User: The target is a DUF1543 domain-containing protein from Bacteroidota, possibly just one domain of it.

Target sequence: MNSLKLYAVVLGGSAEKSNTELHDVVFTVGTTIEDCYFQLLEKWFGLPEKMHIDSYMELNVVDGYEISLQKEKSLEKDKKLFFINLGAYKKGDFMEHHANTFLVGRLATEIKKRAKEKLLKGYDEVHKDDLYEVDDMIAIEELDGYHVHLRPTDKHENLKPINGYHVLPKKVVKEFLELKK

Starting minibinder: MTKAERIMKKARKLIKKNNLKLDEDTEIFFSSYKNYIVLKLGISEEQAEKMMKELKEEIEKNQ

Predicted structure:
């Protein structure tokens, strides 16, 4: 039996009044990414006919925890799965730069600190004059009627994004829109 | 009408209007729609599977 997966998905496209391409990170449940297309269209804030998938990945092991989806609420009361998005303004750059990661933890302040350390590690150009802020910190606890369960594991984190400009079939988008009317 | 009956009525209307054939894109439609009605509209997985199978059989019969 194919198991249900938690996906993190980068969506791109445009909105009615946008001048530049817009992006969002959404989370969804399905056995394949194609199974999620209607859910992704529902979660997209922009024009459905302009939406595309920039990348996606299964969230299976994060930060020493194995992830599963259950109908039952998790017994874990303290630890949560987080998506963290850092923003920075580099001197001379017109637009903000972003880096992101996933962590498991209890306290927002601890998670923010760990995200900065993780994302800035190994960069030769880490400078005191760069402004790095946590722009977004999203707890991923429940979605689409499923609860996220976290189990400690010795398995290595091996999140593998599938990159590439994935365009939904126009016919499928049209059919979604007709069903919503 | 029941929720399932309303869903089937809408789906049949869409299939007829768009003259859907059993091809790769239509299979994507059915898999995504099945997942959607289960997760969003509260149809059981067993019932949703039966509903999609019935719709596919109707398309196949009319080809």
């Amino acid at each position: 039996m194919n198991s249900l997966k938690l996906y993190a998905v980068v969506l791109g496209g445009s909105a009615e009044k946008s001048n530049t391409e817009l992006h969002d990170v959404v989370f969804t449940v399905g056995t394949t990414i194609e199974d999620c297309y209607f859910q992704l269209l529902e979660k997209w804030f922009g024009l459905p006919e302009k939406m595309h998938i920039d990348s996606y990945m299964e969230l299976n092991v994060v930060d020493g925890y194995e992830i599963s989806l259950q109908k039952e609420k998790s017994l874990e009361k303290d630890k949560k799965l987080f998506f963290i998005n850092l923003g920075a303004y580099k001197k001379g750059d017109f637009m903000e730069h972003h880096a992101n990661t996933f962590l498991v933890g209890r306290l927002a302040t601890e998670i923010k600190k760990r995200a900065k350390e993780k994302l800035l590690k190994g960069y030769d150009e880490v400078h005191k004059d760069d402004l790095y802020e946590v722009d977004d910190m999203i707890a991923i606890e429940e979605l689409d009627g499923y609860h996220v369960h976290l189990r400690p594991t010795d398995k290595h984190e091996n999140l593998k994004p599938i990159n590439g400009y994935h365009v939904l079939p126009k016919k499928v988008v049209k059919e979604f829109l007709e069903l919503k009317k | 009408m029941t929720k399932a009956e309303r869903i089937m009525k809408k789906a049949r209307k869409l299939i007829k209007k768009n003259n859907l054939k059993l091809d790769e894109d239509t299979e994507i439609f059915f898999s995504s729609y099945k997942n959607y009605i289960v997760l969003k509209l509260g149809i059981s997985e067993e019932q949703a599977e039966k509903m999609m199978k019935e719709l596919k059989e109707e398309i196949e019969k009319n080809q």

How does the binder sit?

Model: Its second helix provides most of the interface, lying against two helical stretches of the target, around F38 and from K171 to K180. Binder F29, Y33 and Y36 all meet target F38, while S31 and N35 hydrogen-bond to target D35. The binder's first helix and the following loop run along target K171, E175 and L179. All structures and outcomes here come from a model, so they are plausible predictions that no experiment has checked.

User: What does L14Y/N18H do? In the first helix, L14 rests on target E175 and L179, and N18 hydrogen-bonds to K174 and E178.

Model: It is predicted to be very harmful, and the model cannot place this candidate reliably. Two rings may crowd the target helix, though either edit could be responsible.

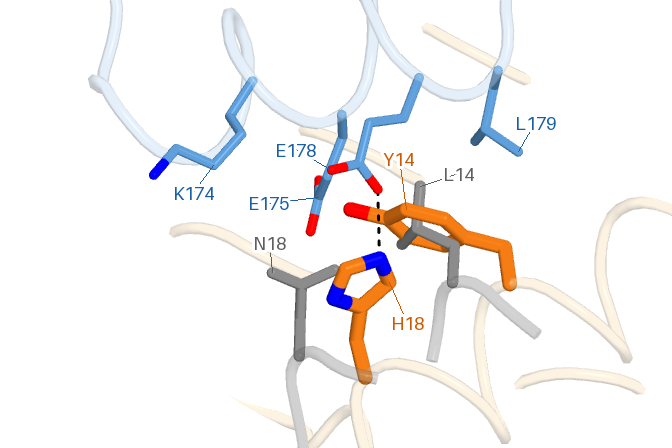
L14Y/N18H near target K174, E175, E178 and L179, with old side chains gray, new ones orange and target residues blue. Only one of the repeated predictions is pictured each time, with dashes for its possible hydrogen bonds; the description keeps to bonds found in a majority of the models.

User: And L20F/Y33F? Loop residue L20 touches target E175, and Y33 lies against F38 and L179.

Model: This candidate is superior by the score and becomes the best design so far. F20 covers target K171 as well as E175, and F33 keeps the tyrosine's partners, although binder D23 loses its salt bridge to K171. Broader loop packing could explain the gain, as could removing a hydroxyl from a greasy patch.

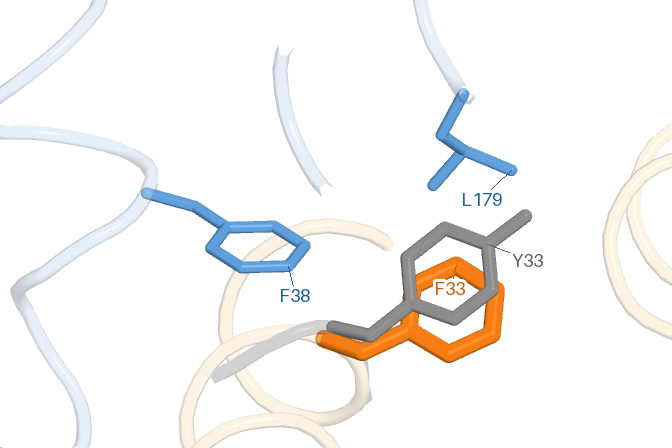
Y33F beside target F38 and L179.

User: What about S31P, replacing the second-helix serine that hydrogen-bonds to target D35?

Model: It is computed to be highly unfavorable, leaving no trustworthy pose. Proline cannot donate that bond and probably distorts the helix too.

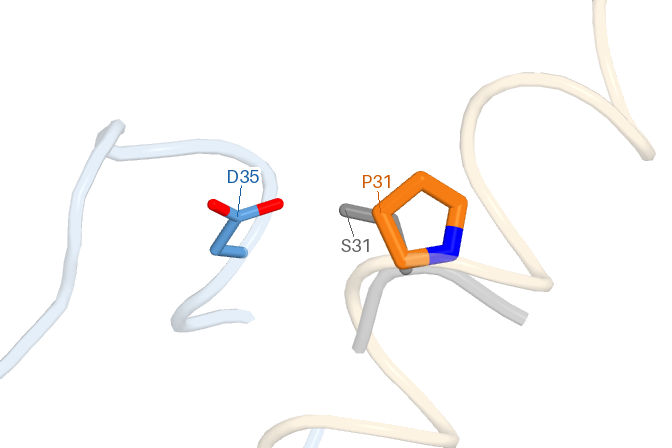
S31P beside target D35.

User: How does A11L/T26D fare? A11, in the first helix, only grazes target L179, and T26, in the second, hydrogen-bonds to K171.

Model: The pair is expected to reduce affinity. L11 reaches L179 and D26 forms a salt bridge with K171, but D26 also sits near the target's acidic E175, and binder N18 loses contact with E175. Repulsion may outweigh the gains, though neither edit is isolated.

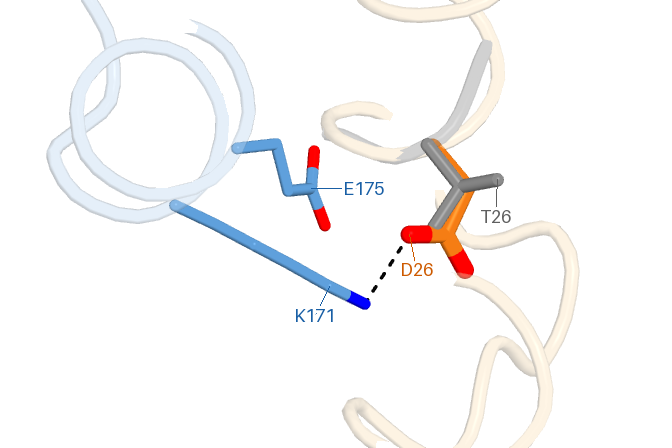
T26D with target K171 and E175.

User: What happens with L39K? Late in the second helix, L39 nestles against target V29, Q39, D144 and Y146.

Model: By the score, it is far inferior. The lysine still touches V29, D144 and Y146, but leaves Q39 and forms no salt bridge with D144. Partly burying an unpaired charge is the likely cost.

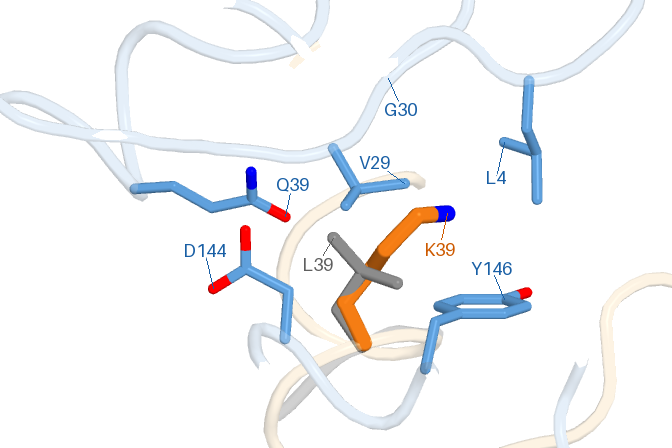
L39K among target V29, Q39, D144 and Y146.

User: And N35Q? Binder N35 rests on target D35 and hydrogen-bonds to the backbone of V29 and D35.

Model: That is predicted to be helpful, so it joins L20F/Y33F in the best design so far. Q35 keeps the D35 contacts, trades V29 for packing on G30, and hydrogen-bonds to T31 and Q39. One extra methylene seems to bring the amide within reach of more polar partners.

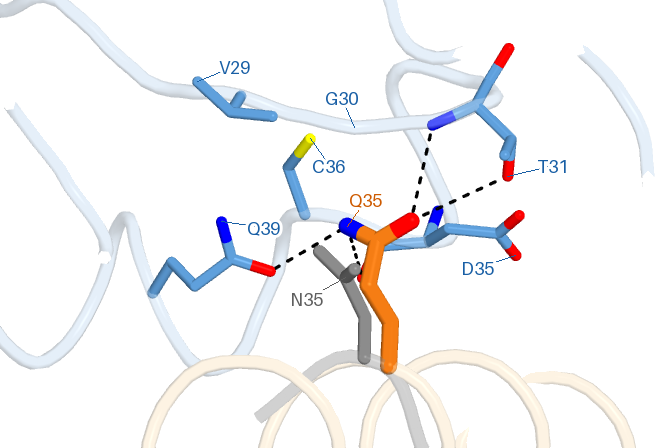
N35Q among target V29, G30, T31, D35 and Q39.

User: What does F33L do, given that F33 sits against target F38 and L179?

Model: It is computed to be unfavorable. L33 holds on to F38 but no longer reaches L179, suggesting that leucine fills this nonpolar space less well than a ring.

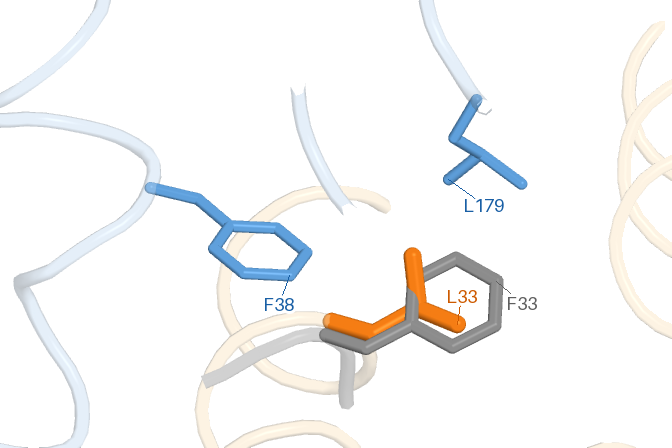
F33L with target F38 and L179.

User: How about S32K/Q35Y? S32 touches target F38 and hydrogen-bonds to the backbone of Y37 and F38, while Q35 bonds to T31, D35 and Q39.

Model: A large drop in affinity is expected. K32 presses against target D35, Y37, F38 and V172, and Y35 against L4, G30, D35 and Q39, but both positions lose their hydrogen bonds. Bulk apparently cannot replace well-placed polar groups, though the blame cannot be divided.

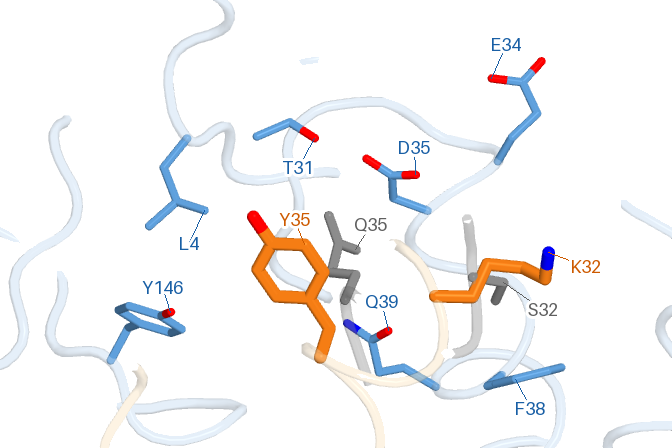
S32K/Q35Y near target L4, T31, D35, F38 and Q39.

User: And F33L/Q35S, changing the ring on target F38 and L179 along with the amide bonded to T31, D35 and Q39?

Model: This candidate is far inferior by the score. L33 again misses L179, and S35 retains only D35. F33L alone costs less, so serine probably adds damage by being too short to reach T31 and Q39.

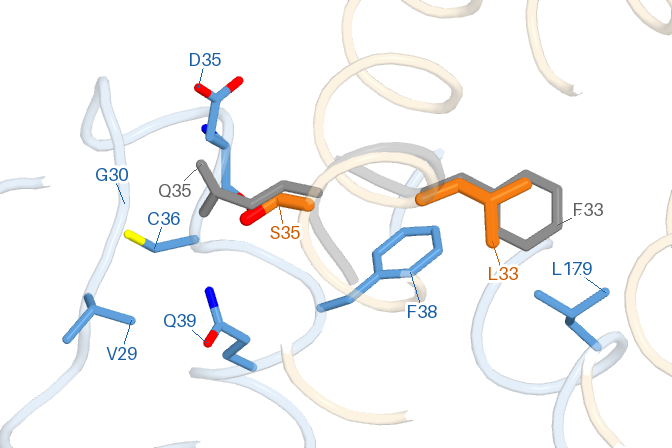
F33L/Q35S near target D35, F38, Q39 and L179.

User: What about F33Y/K40R? F33 contacts target F38 and L179, and K40, late in the same helix, forms a salt bridge with E42.

Model: Together they are predicted to be harmful. Y33 keeps both partners and R40 pairs with D144 as well as E42, while binder F29 slips off V172. The contacts offer no clear explanation. The returning hydroxyl may be a liability, but arginine could also be the cause.

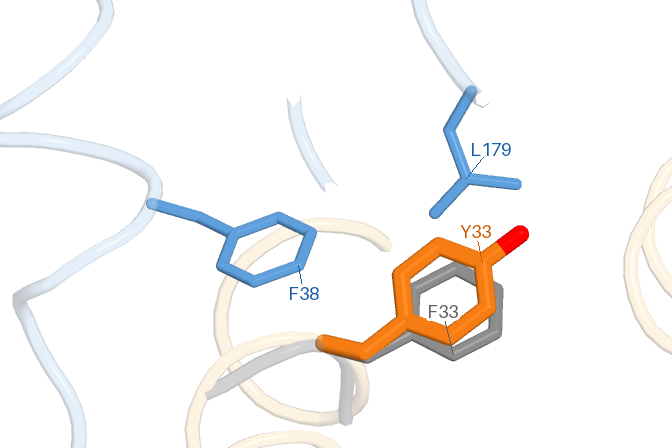
F33Y next to target F38 and L179.

User: How does Y36I fare? In the second helix, Y36 lies on target F38 and E42 and hydrogen-bonds to E42 and K180.

Model: The edit is computed to be strongly unfavorable. Isoleucine touches F38, Q39 and E42 but makes neither hydrogen bond. This site seems to want both a ring for packing and a polar tip.

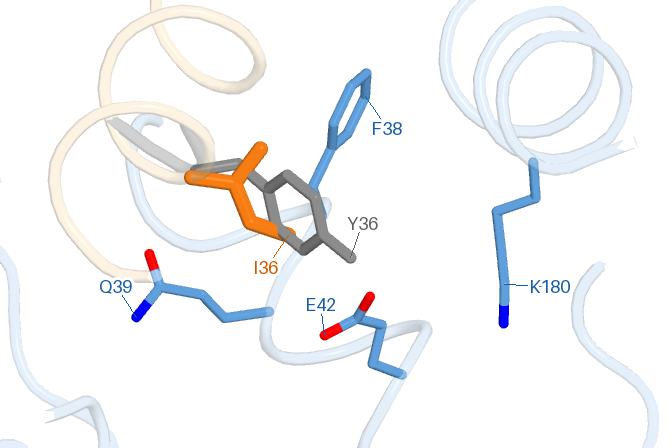
Y36I among target F38, Q39, E42 and K180.

User: And S31H/E45G? S31 hydrogen-bonds to target D35, and E45, in the third helix, touches target M1.

Model: They are expected to reduce affinity sharply. H31 hardly meets D35, and G45 has no lasting contact with the target. The missing hydrogen bond may matter, and glycine may also loosen its helix.

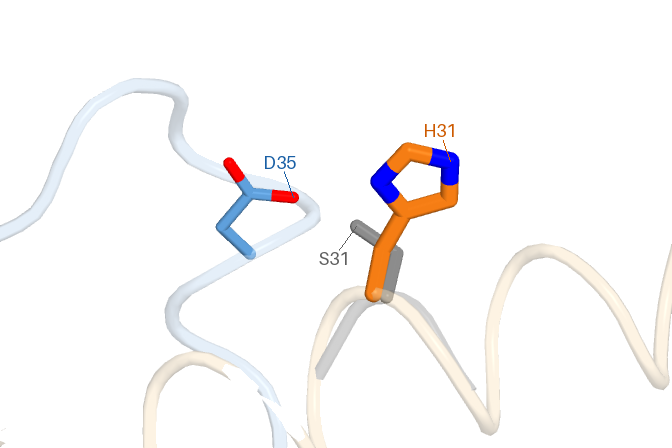
S31H next to target D35.

User: What does Y36R/K40Y do? Y36 engages target F38, E42 and K180, and K40 pairs with E42.

Model: It is predicted to be severely harmful, with no dependable binding arrangement. Plausibly, arginine replaces the ring poorly and brings positive charge near K180, while tyrosine gives up the salt bridge.

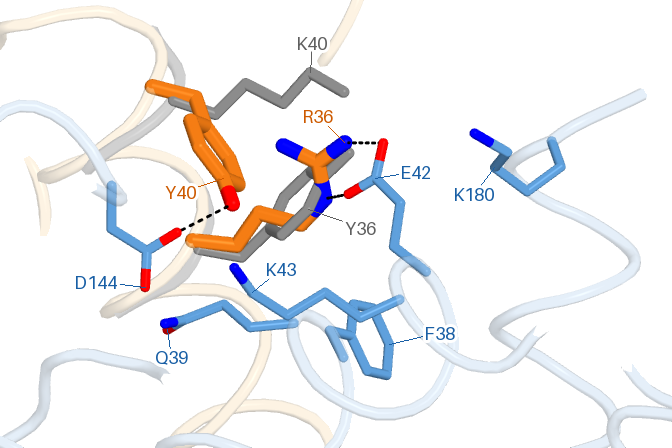
Y36R/K40Y near target F38, E42, D144 and K180.

User: How about F29L? In the second helix, F29 lies against target F38, V172 and E175.

Model: F29L is expected to enhance affinity and is carried into the best design so far. Leucine keeps all three partners and adds K171. The first helix's contacts shift too: K10 gains target E178 and the L179 backbone, while L14 trades L179 for K174. The smaller side chain may let the binder settle more snugly.

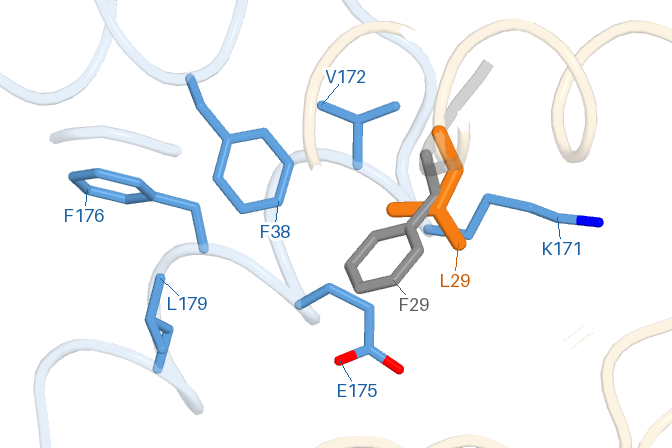
F29L among target F38, K171, V172 and E175.

User: And F33D, where the ring now rests on target F38?

Model: It is computed to be very unfavorable, and no credible pose emerges. Aspartate removes the aromatic packing and probably strands a charge against a nonpolar surface.

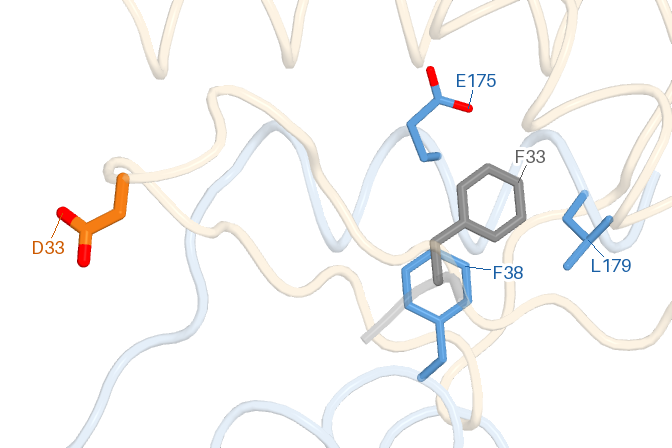
F33D, overlaid on the earlier design's pose, with target F38, E175 and L179.

User: Which design is best overall?

Model: The one carrying L20F/F29L/Y33F/N35Q. It is far superior to the start by the score, and its interface is predicted with confidence.

Final sequence: MTKAERIMKKARKLIKKNNFKLDEDTEILFSSFKQYIVLKLGISEEQAEKMMKELKEEIEKNQ

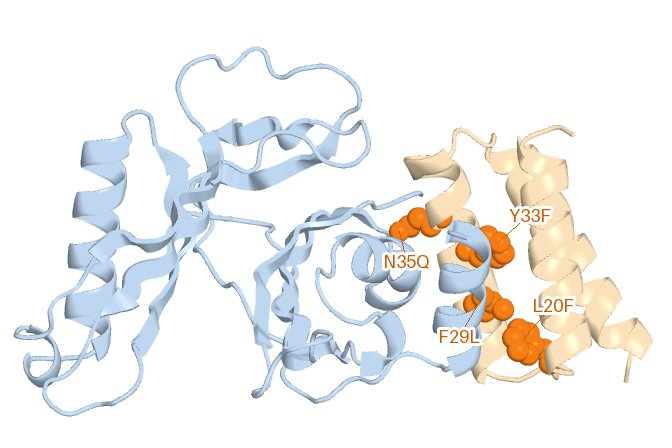
The whole final complex, with the target pale blue, the binder pale orange and side chains that differ from the start as orange spheres.

User: So what does this target want from a binder?

Model: The predictions favor a helix that surrounds target F38 with well-fitted nonpolar surface: leucine at binder position 29, phenylalanine at 33 and tyrosine at 36, whose hydroxyl also reaches target E42 and K180. Leucine is preferred to lysine at 39, against target Y146.

Around target D35, they favor hydrogen bonds from side chains of the right length: glutamine at binder position 35, and probably small serines at 31 and 32. Binder K40 pairs with target E42 and D144, while L14, N18, F20 and T26 line the target's K171 to E178 stretch, though none of these is tested alone.

The predictions argue against charge at binder positions 33 and 39, proline at 31, and giving up the ring at 33 or 36. Paired edits also suggest avoiding bulk at 14, 18, 32 and 35, and an acid near target E175. Extra contacts alone are not enough, especially when they come at the cost of hydrogen bonds.